Scientist: The target is the anti-sigma F factor antagonist from Eubacteriales: MNLEFEYIKEDKLLIVKIIAEIDHHTTEKLRRKIDNEITRYMPRKVIFNFDKVSFMDSAGIGMIIGRYKIIKMLGGELEIKNVSRSIRKVFEMSGITKIIKLEEGEVYA

The starting antibody Fv, numbered sequentially along each chain, is: VH: QVQLVQSGAEVKKPGASVKVSCKASGYIFTRYTISWVRQAPGQGIEWMGWILVLYGKTNYAQKVQGRVTMTTDRSTSTAYMDLRSLRSDDTAVYYCARDSFDFSSSDGDWGGMDVWGQGTTVTVSS VL: DVVMTQSPLSLPVTLGQPASISCRSSQSLLFGLFNFGINWFQQRPGQSPRRLIYKLSSRASGVPDRFSGSGSGTDFTLKISRVEAEDVGFYYCMQNLFLRYTFGGGTKVEIK

Predicted complex (target, then binder):
């Protein structure tokens, strides 16, 4: 089991806890499961919890970007939380932090 | 083969409505977004809106917001564009076009409007 | 809404010579380091538009390799390495990065 989902109905919030490396071996399965839950709940907000994510490559970045666009087209919001230092660097090198806010510690004011 | 086939030409008076159909074939209709655009005589292309077929979610261009409704009938794989309160400057060729919805990995087709209908001429005259 | 500005509006070309069409956006079309939302279309006389280029530089199926796209951020270019008679028509850039799509004003390519 490489994903855990929690839906908080009163906030229309879907929390996706990723318990896997996010790479070319895993992204297709992760994407399908996440998309199924988005379709099921039609959330206003999605939080990706990266607490257990130790590795992510360019395929993983692509998956995250795709989910961001889908959620925005549906009128929702995407946040990413609990990103490790190494994963934050992957996001920063891709330029994604300029678009998707990382909610780990205080964002510059 | 992927095809979008539109309904025939329409002549309307100002104040009327028009509903253009766009029948899709050769692909799974719910996996894609349908955009509608128009082109007035001698002018460029103007985007009118899209419908995200699977969810029924729409987004309209500001210029036509309030006058346009985009819908689909999944049982016939047909998209519709209904434009109300027609004015003479709505005279144009109207096109439907398919966008990609599936944003899998960075290798996917992220572009818009990969397949176009043949166009439907709508003439609004008094 | 994002404004897409094309130049030139009219481009007379000589057969066999290169041609270049510019498109500028009023806002950056970068998503991170990616130029996903820039597309180019061709409309031959009397025909529906067809997609030539998507995702900045990817050629659509069936598009000859004489067509190429390049650029970044706000400045984009469509090039035809050797113009052929069948390339006559209008060319449009379009952005689909933002929720409301916008087209450039078009460039008419004609043989001089």

All structures and binding changes here are computed, not measured.

With VH p.Phe103Ile + VL p.Leu56Val, does the binder hold the target more firmly?

Colleague: Yes, more firmly in the prediction, so both enter the running best. VH Ile103 keeps the backbone hydrogen bond to target Arg67 and the packing on Ile70, but leaves Met73. Nearby, VH Phe101 gains target Ile70 and VH Ser106 gains Met63, while VH Ser104 stops packing on Arg31. VL position 56 has no steady contact either way, so a better-seated CDR-H3 is the likelier explanation, though neither replacement is isolated.

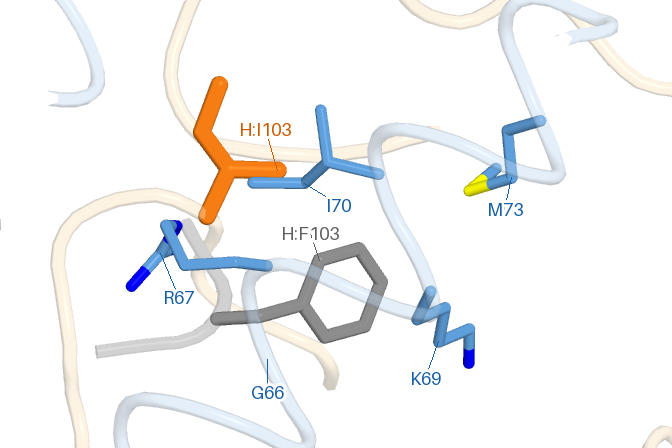
VH p.Phe103Ile, with the old side chain gray, the new one orange, and target residues including Arg67, Ile70 and Met73 blue. The close-ups each come from a single predicted structure, whose polar contacts are dashed; the text counts only contacts that most of the models share.

Scientist: What does VH p.Asp107Ser + VL p.Leu33Asp do to affinity?

Colleague: It leaves predicted affinity about the same, and the running best stands. In CDR-L1, VL Asp33 trades packing on target Ser94 for a salt bridge with Lys98, keeping Gly95. VH Ser107 grazes target Gly62 and Gly66, where aspartate has no steady contact. The gains and losses may cancel.

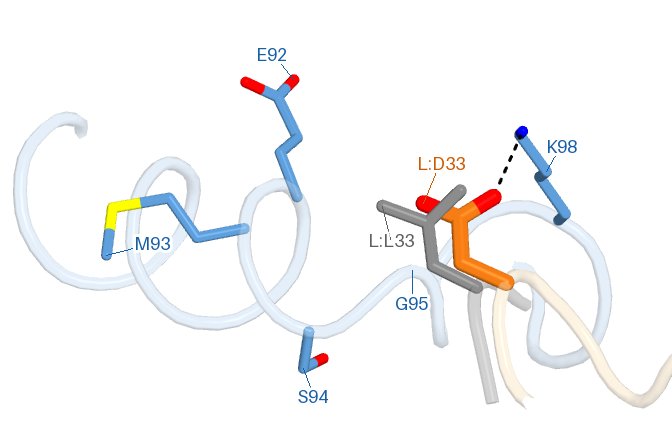
VL p.Leu33Asp beside target Ser94, Gly95 and Lys98.

Scientist: True or false: VH p.Ile103Phe + VL p.Leu33Phe boosts affinity.

Colleague: False; predicted affinity goes down, and neither is kept. VL Phe33 adds target Met93, Lys98 and a backbone hydrogen bond with Ser94. However, VH Phe103 loses the bond to target Arg67, and its loop neighbours come off target Gly66 and Met63. The starting phenylalanine does make that bond, so the ring alone does not forbid it.

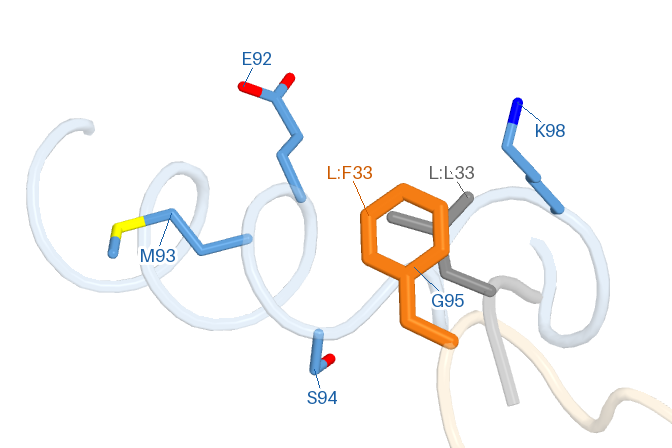
VL p.Leu33Phe beside target Met93, Ser94, Gly95 and Lys98.

Scientist: Suppose VH p.Ser104Asp + VH p.Trp110Tyr is introduced. What happens to binding?

Colleague: It is predicted to weaken greatly, so both are dropped. VH Asp104 loses serine's backbone hydrogen bond to target Arg31 and puts a negative charge near target Glu28. VH Trp110 lies against target Ile65, Gly66 and Lys69, whereas tyrosine only brushes Lys69. Repulsion and lost packing could both contribute.

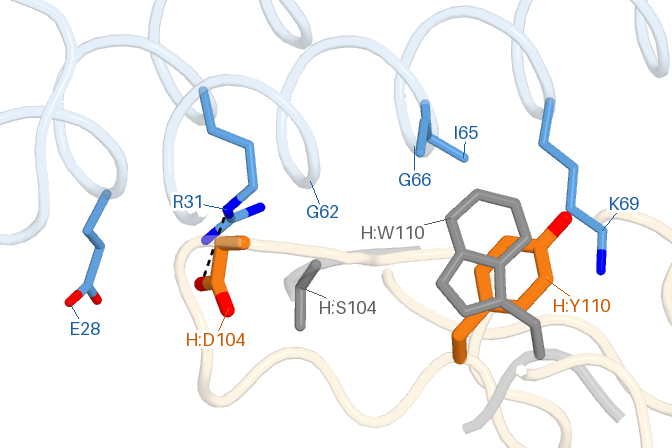
VH p.Ser104Asp + VH p.Trp110Tyr with target Glu28, Arg31, Ile65, Gly66 and Lys69.

Scientist: Does VH p.Leu54Lys + VH p.Trp110Phe + VL p.Phe34Leu give a firmer hold?

Colleague: Yes, the modelled hold is firmer, and all three join the running best. VH Phe110 keeps tryptophan's contacts and adds target Gly62; glycines leave a shallow spot on a helix that may suit a plain ring. VL Leu34 retains target Ile65, reaches Gly95 and Ile99, and exchanges packing on Ser94 for a backbone hydrogen bond. VH position 54 goes from no steady contact to skimming target Thr39. The credit cannot be divided among them.

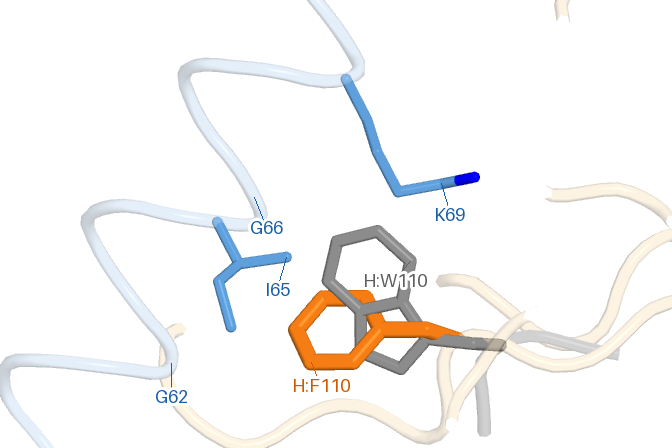
VH p.Trp110Phe beside target Gly62, Ile65, Gly66 and Lys69.

Scientist: How does VH p.Leu52Met + VH p.Tyr55Trp affect affinity?

Colleague: Computed affinity stays about level, so neither is adopted. In CDR-H2, VH Met52 extends from target Met73 to Ile70 and Leu74. VH Trp55 preserves the hydrogen bond to target Thr39 but swaps Met42 for Ile70. Meanwhile, CDR-L1 loses packing on target Lys98 and Ile99, perhaps offsetting the additions.

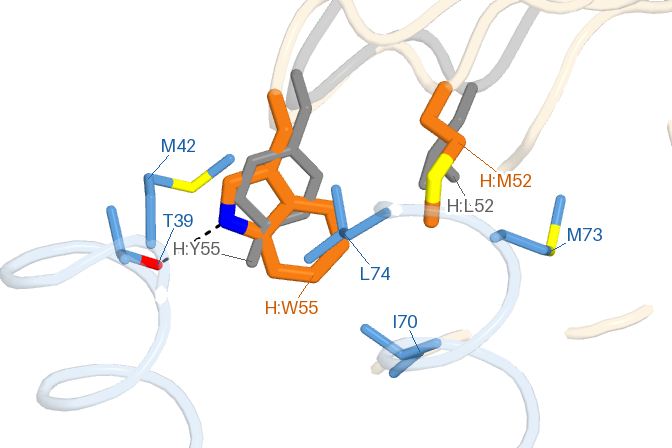
VH p.Leu52Met + VH p.Tyr55Trp with target Thr39, Met42, Ile70, Met73 and Leu74.

Scientist: True or false: VH p.Tyr55Asn + VL p.Phe36Met + VL p.Leu99Val raises affinity.

Colleague: False; predicted affinity falls sharply, and the running best is unchanged. VH Asn55 bonds to the backbone of target Leu74, but gives up tyrosine's bond to Thr39 and its packing on Thr39, Met42 and Leu74. VL Val99 keeps target Lys72 but loses Met73, and VL Met36 retains only a faint contact with Ile65. The binder also shifts, possibly because smaller side chains leave the hydrophobic surface poorly covered.

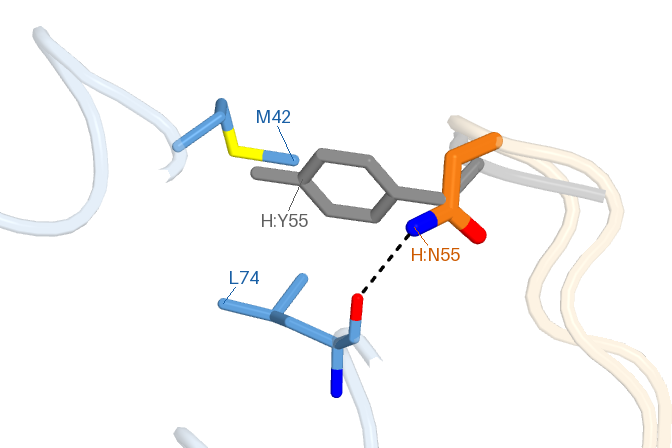
VH p.Tyr55Asn near target Met42 and Leu74, with the old binder overlaid on the new pose.

Scientist: Suppose the binder carries VH p.Ser105Asp + VL p.Leu34Glu. What follows?

Colleague: Much weaker binding is expected, and both are discarded. VL Glu34 loses leucine's packing on target Ile65, Gly95 and Ile99, along with the backbone bond to Ser94. VH Asp105 loses serine's marginal contacts with target Arg31 and Arg67. Burying a carboxylate is costly, which may explain why glutamate stays off that nonpolar patch.

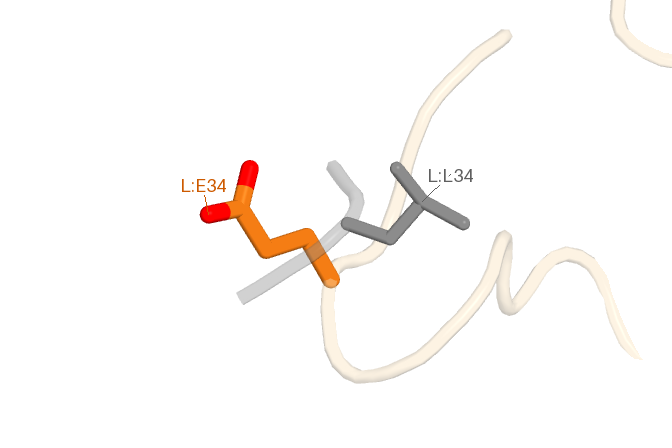
VL p.Leu34Glu, with the old binder overlaid on the new pose and no target residue near enough to draw.

Scientist: Is the hold firmer with VH p.Tyr55Phe + VL p.Leu34Ile + VL p.Leu99Phe?

Colleague: No, it is predicted to be far weaker, so none carries forward. Without the hydroxyl, VH Phe55 loses the hydrogen bond to target Thr39, and it also leaves Met42. VL Ile34 loses target Gly95 and the Ser94 backbone bond, perhaps because it branches closer to the backbone than leucine. VL Phe99 keeps target Met73 but not Lys72. Even conservative replacements can be costly together.

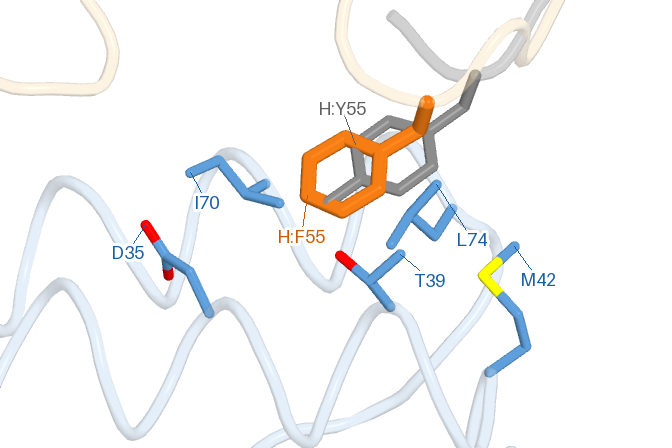
VH p.Tyr55Phe beside target Thr39, Met42 and Leu74.

Scientist: What does VH p.Thr33Val + VL p.Leu97Phe do to affinity?

Colleague: It raises predicted affinity, and this design becomes the running best. In CDR-L3, VL Phe97 reaches target Ile99, where leucine has no steady contact. In CDR-H1, VH Val33 rests on target Met73 as threonine does, with a methyl in place of the hydroxyl. Either could improve the hydrophobic match, although VL Leu33 loses target Met93.

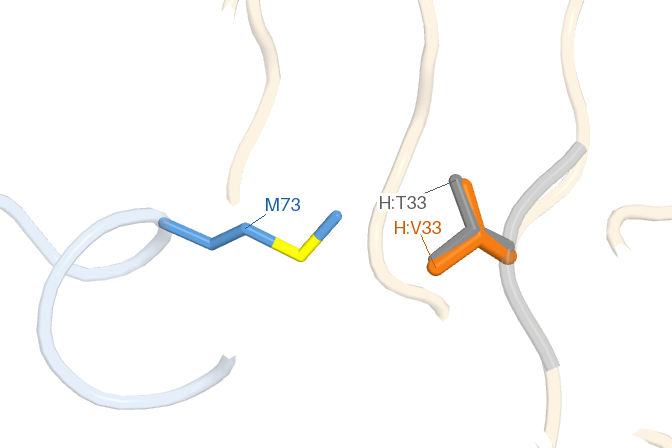
VH p.Thr33Val beside target Met73.

Scientist: True or false: VH p.Ser104Tyr + VL p.Phe31His increases affinity.

Colleague: False; modelled affinity stays about level, and neither is retained. VH Tyr104 keeps the backbone bond to target Arg31 and adds packing against it, while VL His31 meets target Lys98 as phenylalanine does. VH Ser106 also picks up target Ala59. The contacts do not explain why the extra packing brings no clear gain.

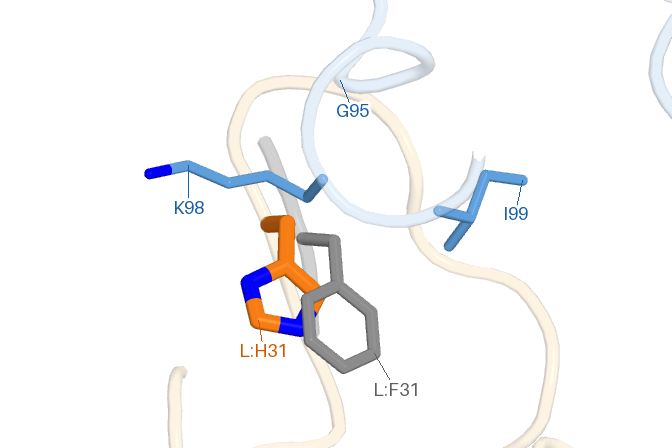
VL p.Phe31His beside target Gly95, Lys98 and Ile99.

Scientist: Suppose VH p.Trp50Leu + VL p.Phe36Met goes in. How does binding respond?

Colleague: It weakens greatly in the prediction, so the running best stays. VH Leu50 still meets target Met73, with a smaller surface than tryptophan. VL Met36 keeps target Ile65 but loses Lys69. Elsewhere, VH Phe110 leaves target Gly62, and CDR-L1 loses packing and a backbone bond at target Ser94. One or both aromatic rings may help seat their neighbours.

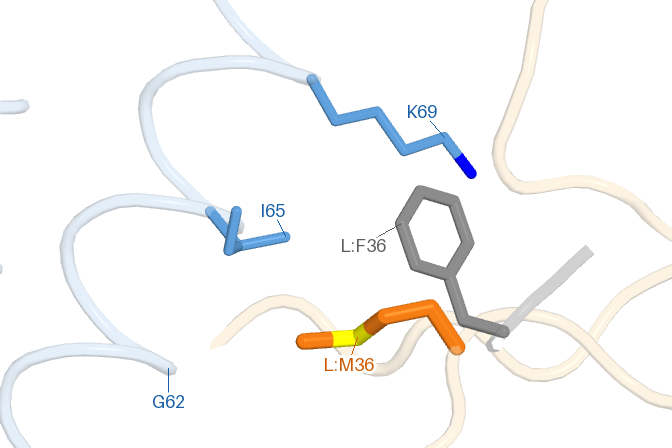
VL p.Phe36Met beside target Gly62, Ile65 and Lys69.

Scientist: Does the binder grip more firmly with VH p.Ile103Tyr + VL p.Phe36Ile?

Colleague: No, less firmly by prediction, and both are set aside. VH Tyr103 stays on target Ile70 without the backbone bond to Arg67, and VL Ile36 keeps target Ile65 without Lys69. The binder moves, breaking the bond from VH Tyr55 to target Thr39 and taking VH Phe101 off Gly66 and Lys69. New CDR-L1 contacts apparently do not compensate.

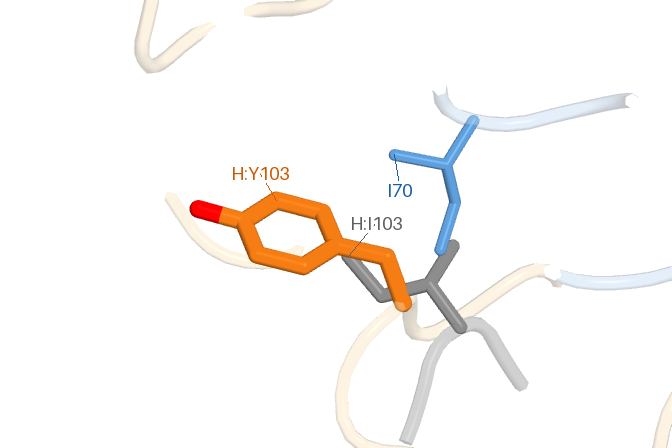
VH p.Ile103Tyr beside target Ile70.

Scientist: What is the effect of VH p.Ser105Pro + VH p.Phe110Tyr on affinity?

Colleague: It reduces computed affinity, so neither is kept. VH Pro105 settles against target Thr27, Arg31 and Met63, where serine makes only glancing contact. But VH Tyr110 loses target Gly62, Ile65 and Gly66, keeping Lys69. The pose changes, costing packing on target Met73 and the Thr39 hydrogen bond. Both designs with VH Tyr110 fare worse, suggesting that its hydroxyl fits poorly, though each carries another replacement.

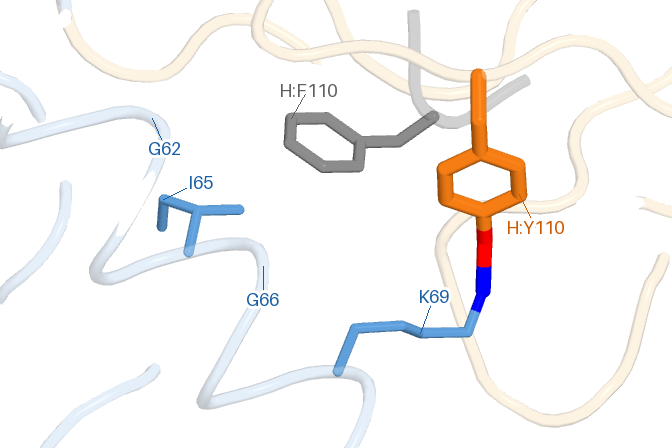
VH p.Phe110Tyr beside target Gly62, Ile65, Gly66 and Lys69.

Scientist: Which design is best overall?

Colleague: The one carrying VH p.Thr33Val + VH p.Leu54Lys + VH p.Phe103Ile + VH p.Trp110Phe + VL p.Phe34Leu + VL p.Leu56Val + VL p.Leu97Phe. It is predicted to bind far better than the start, with a confidently modelled interface.

Its sequence is: VH: QVQLVQSGAEVKKPGASVKVSCKASGYIFTRYVISWVRQAPGQGIEWMGWILVKYGKTNYAQKVQGRVTMTTDRSTSTAYMDLRSLRSDDTAVYYCARDSFDISSSDGDFGGMDVWGQGTTVTVSS VL: DVVMTQSPLSLPVTLGQPASISCRSSQSLLFGLLNFGINWFQQRPGQSPRRLIYKVSSRASGVPDRFSGSGSGTDFTLKISRVEAEDVGFYYCMQNFFLRYTFGGGTKVEIK

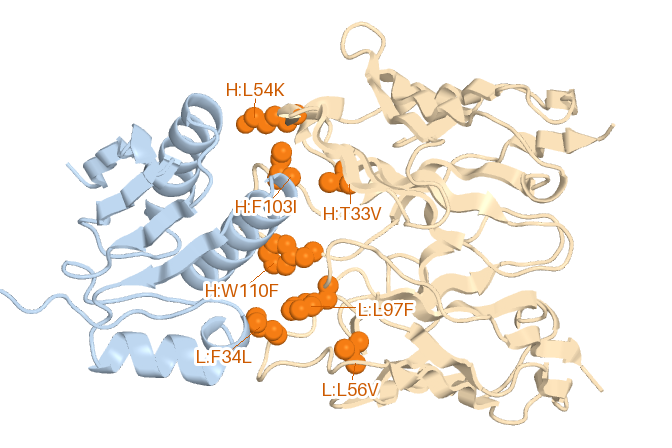
The whole final complex, with the target pale blue, the binder pale orange, and side chains that differ from the start as orange spheres.

Scientist: What does this target want from a binder?

Colleague: The predictions favor close hydrophobic cover of the target helix from Gly62 to Leu74. VH Phe110, VH Phe101 and VL Phe36 lay plain rings around target Ile65, Gly66 and Lys69, with aliphatic VH Ile103 on Ile70. VH Val33, VH Trp50, VH Leu52 and VL Leu99 surround target Met73, while VL Leu34 and VL Phe97 cover the nearby target Ile99.

They also favor hydrogen bonds around that surface: backbone bonds to target Arg31, Arg67 and Ser94, and an aromatic side chain at VH position 55 that can bond to target Thr39. VL position 31 appears to accept histidine as well as phenylalanine.

They disfavor designs with acidic residues at VH position 104 or VL position 34, isoleucine at VL position 34, tyrosine at VH position 110, asparagine or phenylalanine at VH position 55, or no ring at VH position 50 or VL position 36. Because the replacements come in groups, each of these preferences is an inference.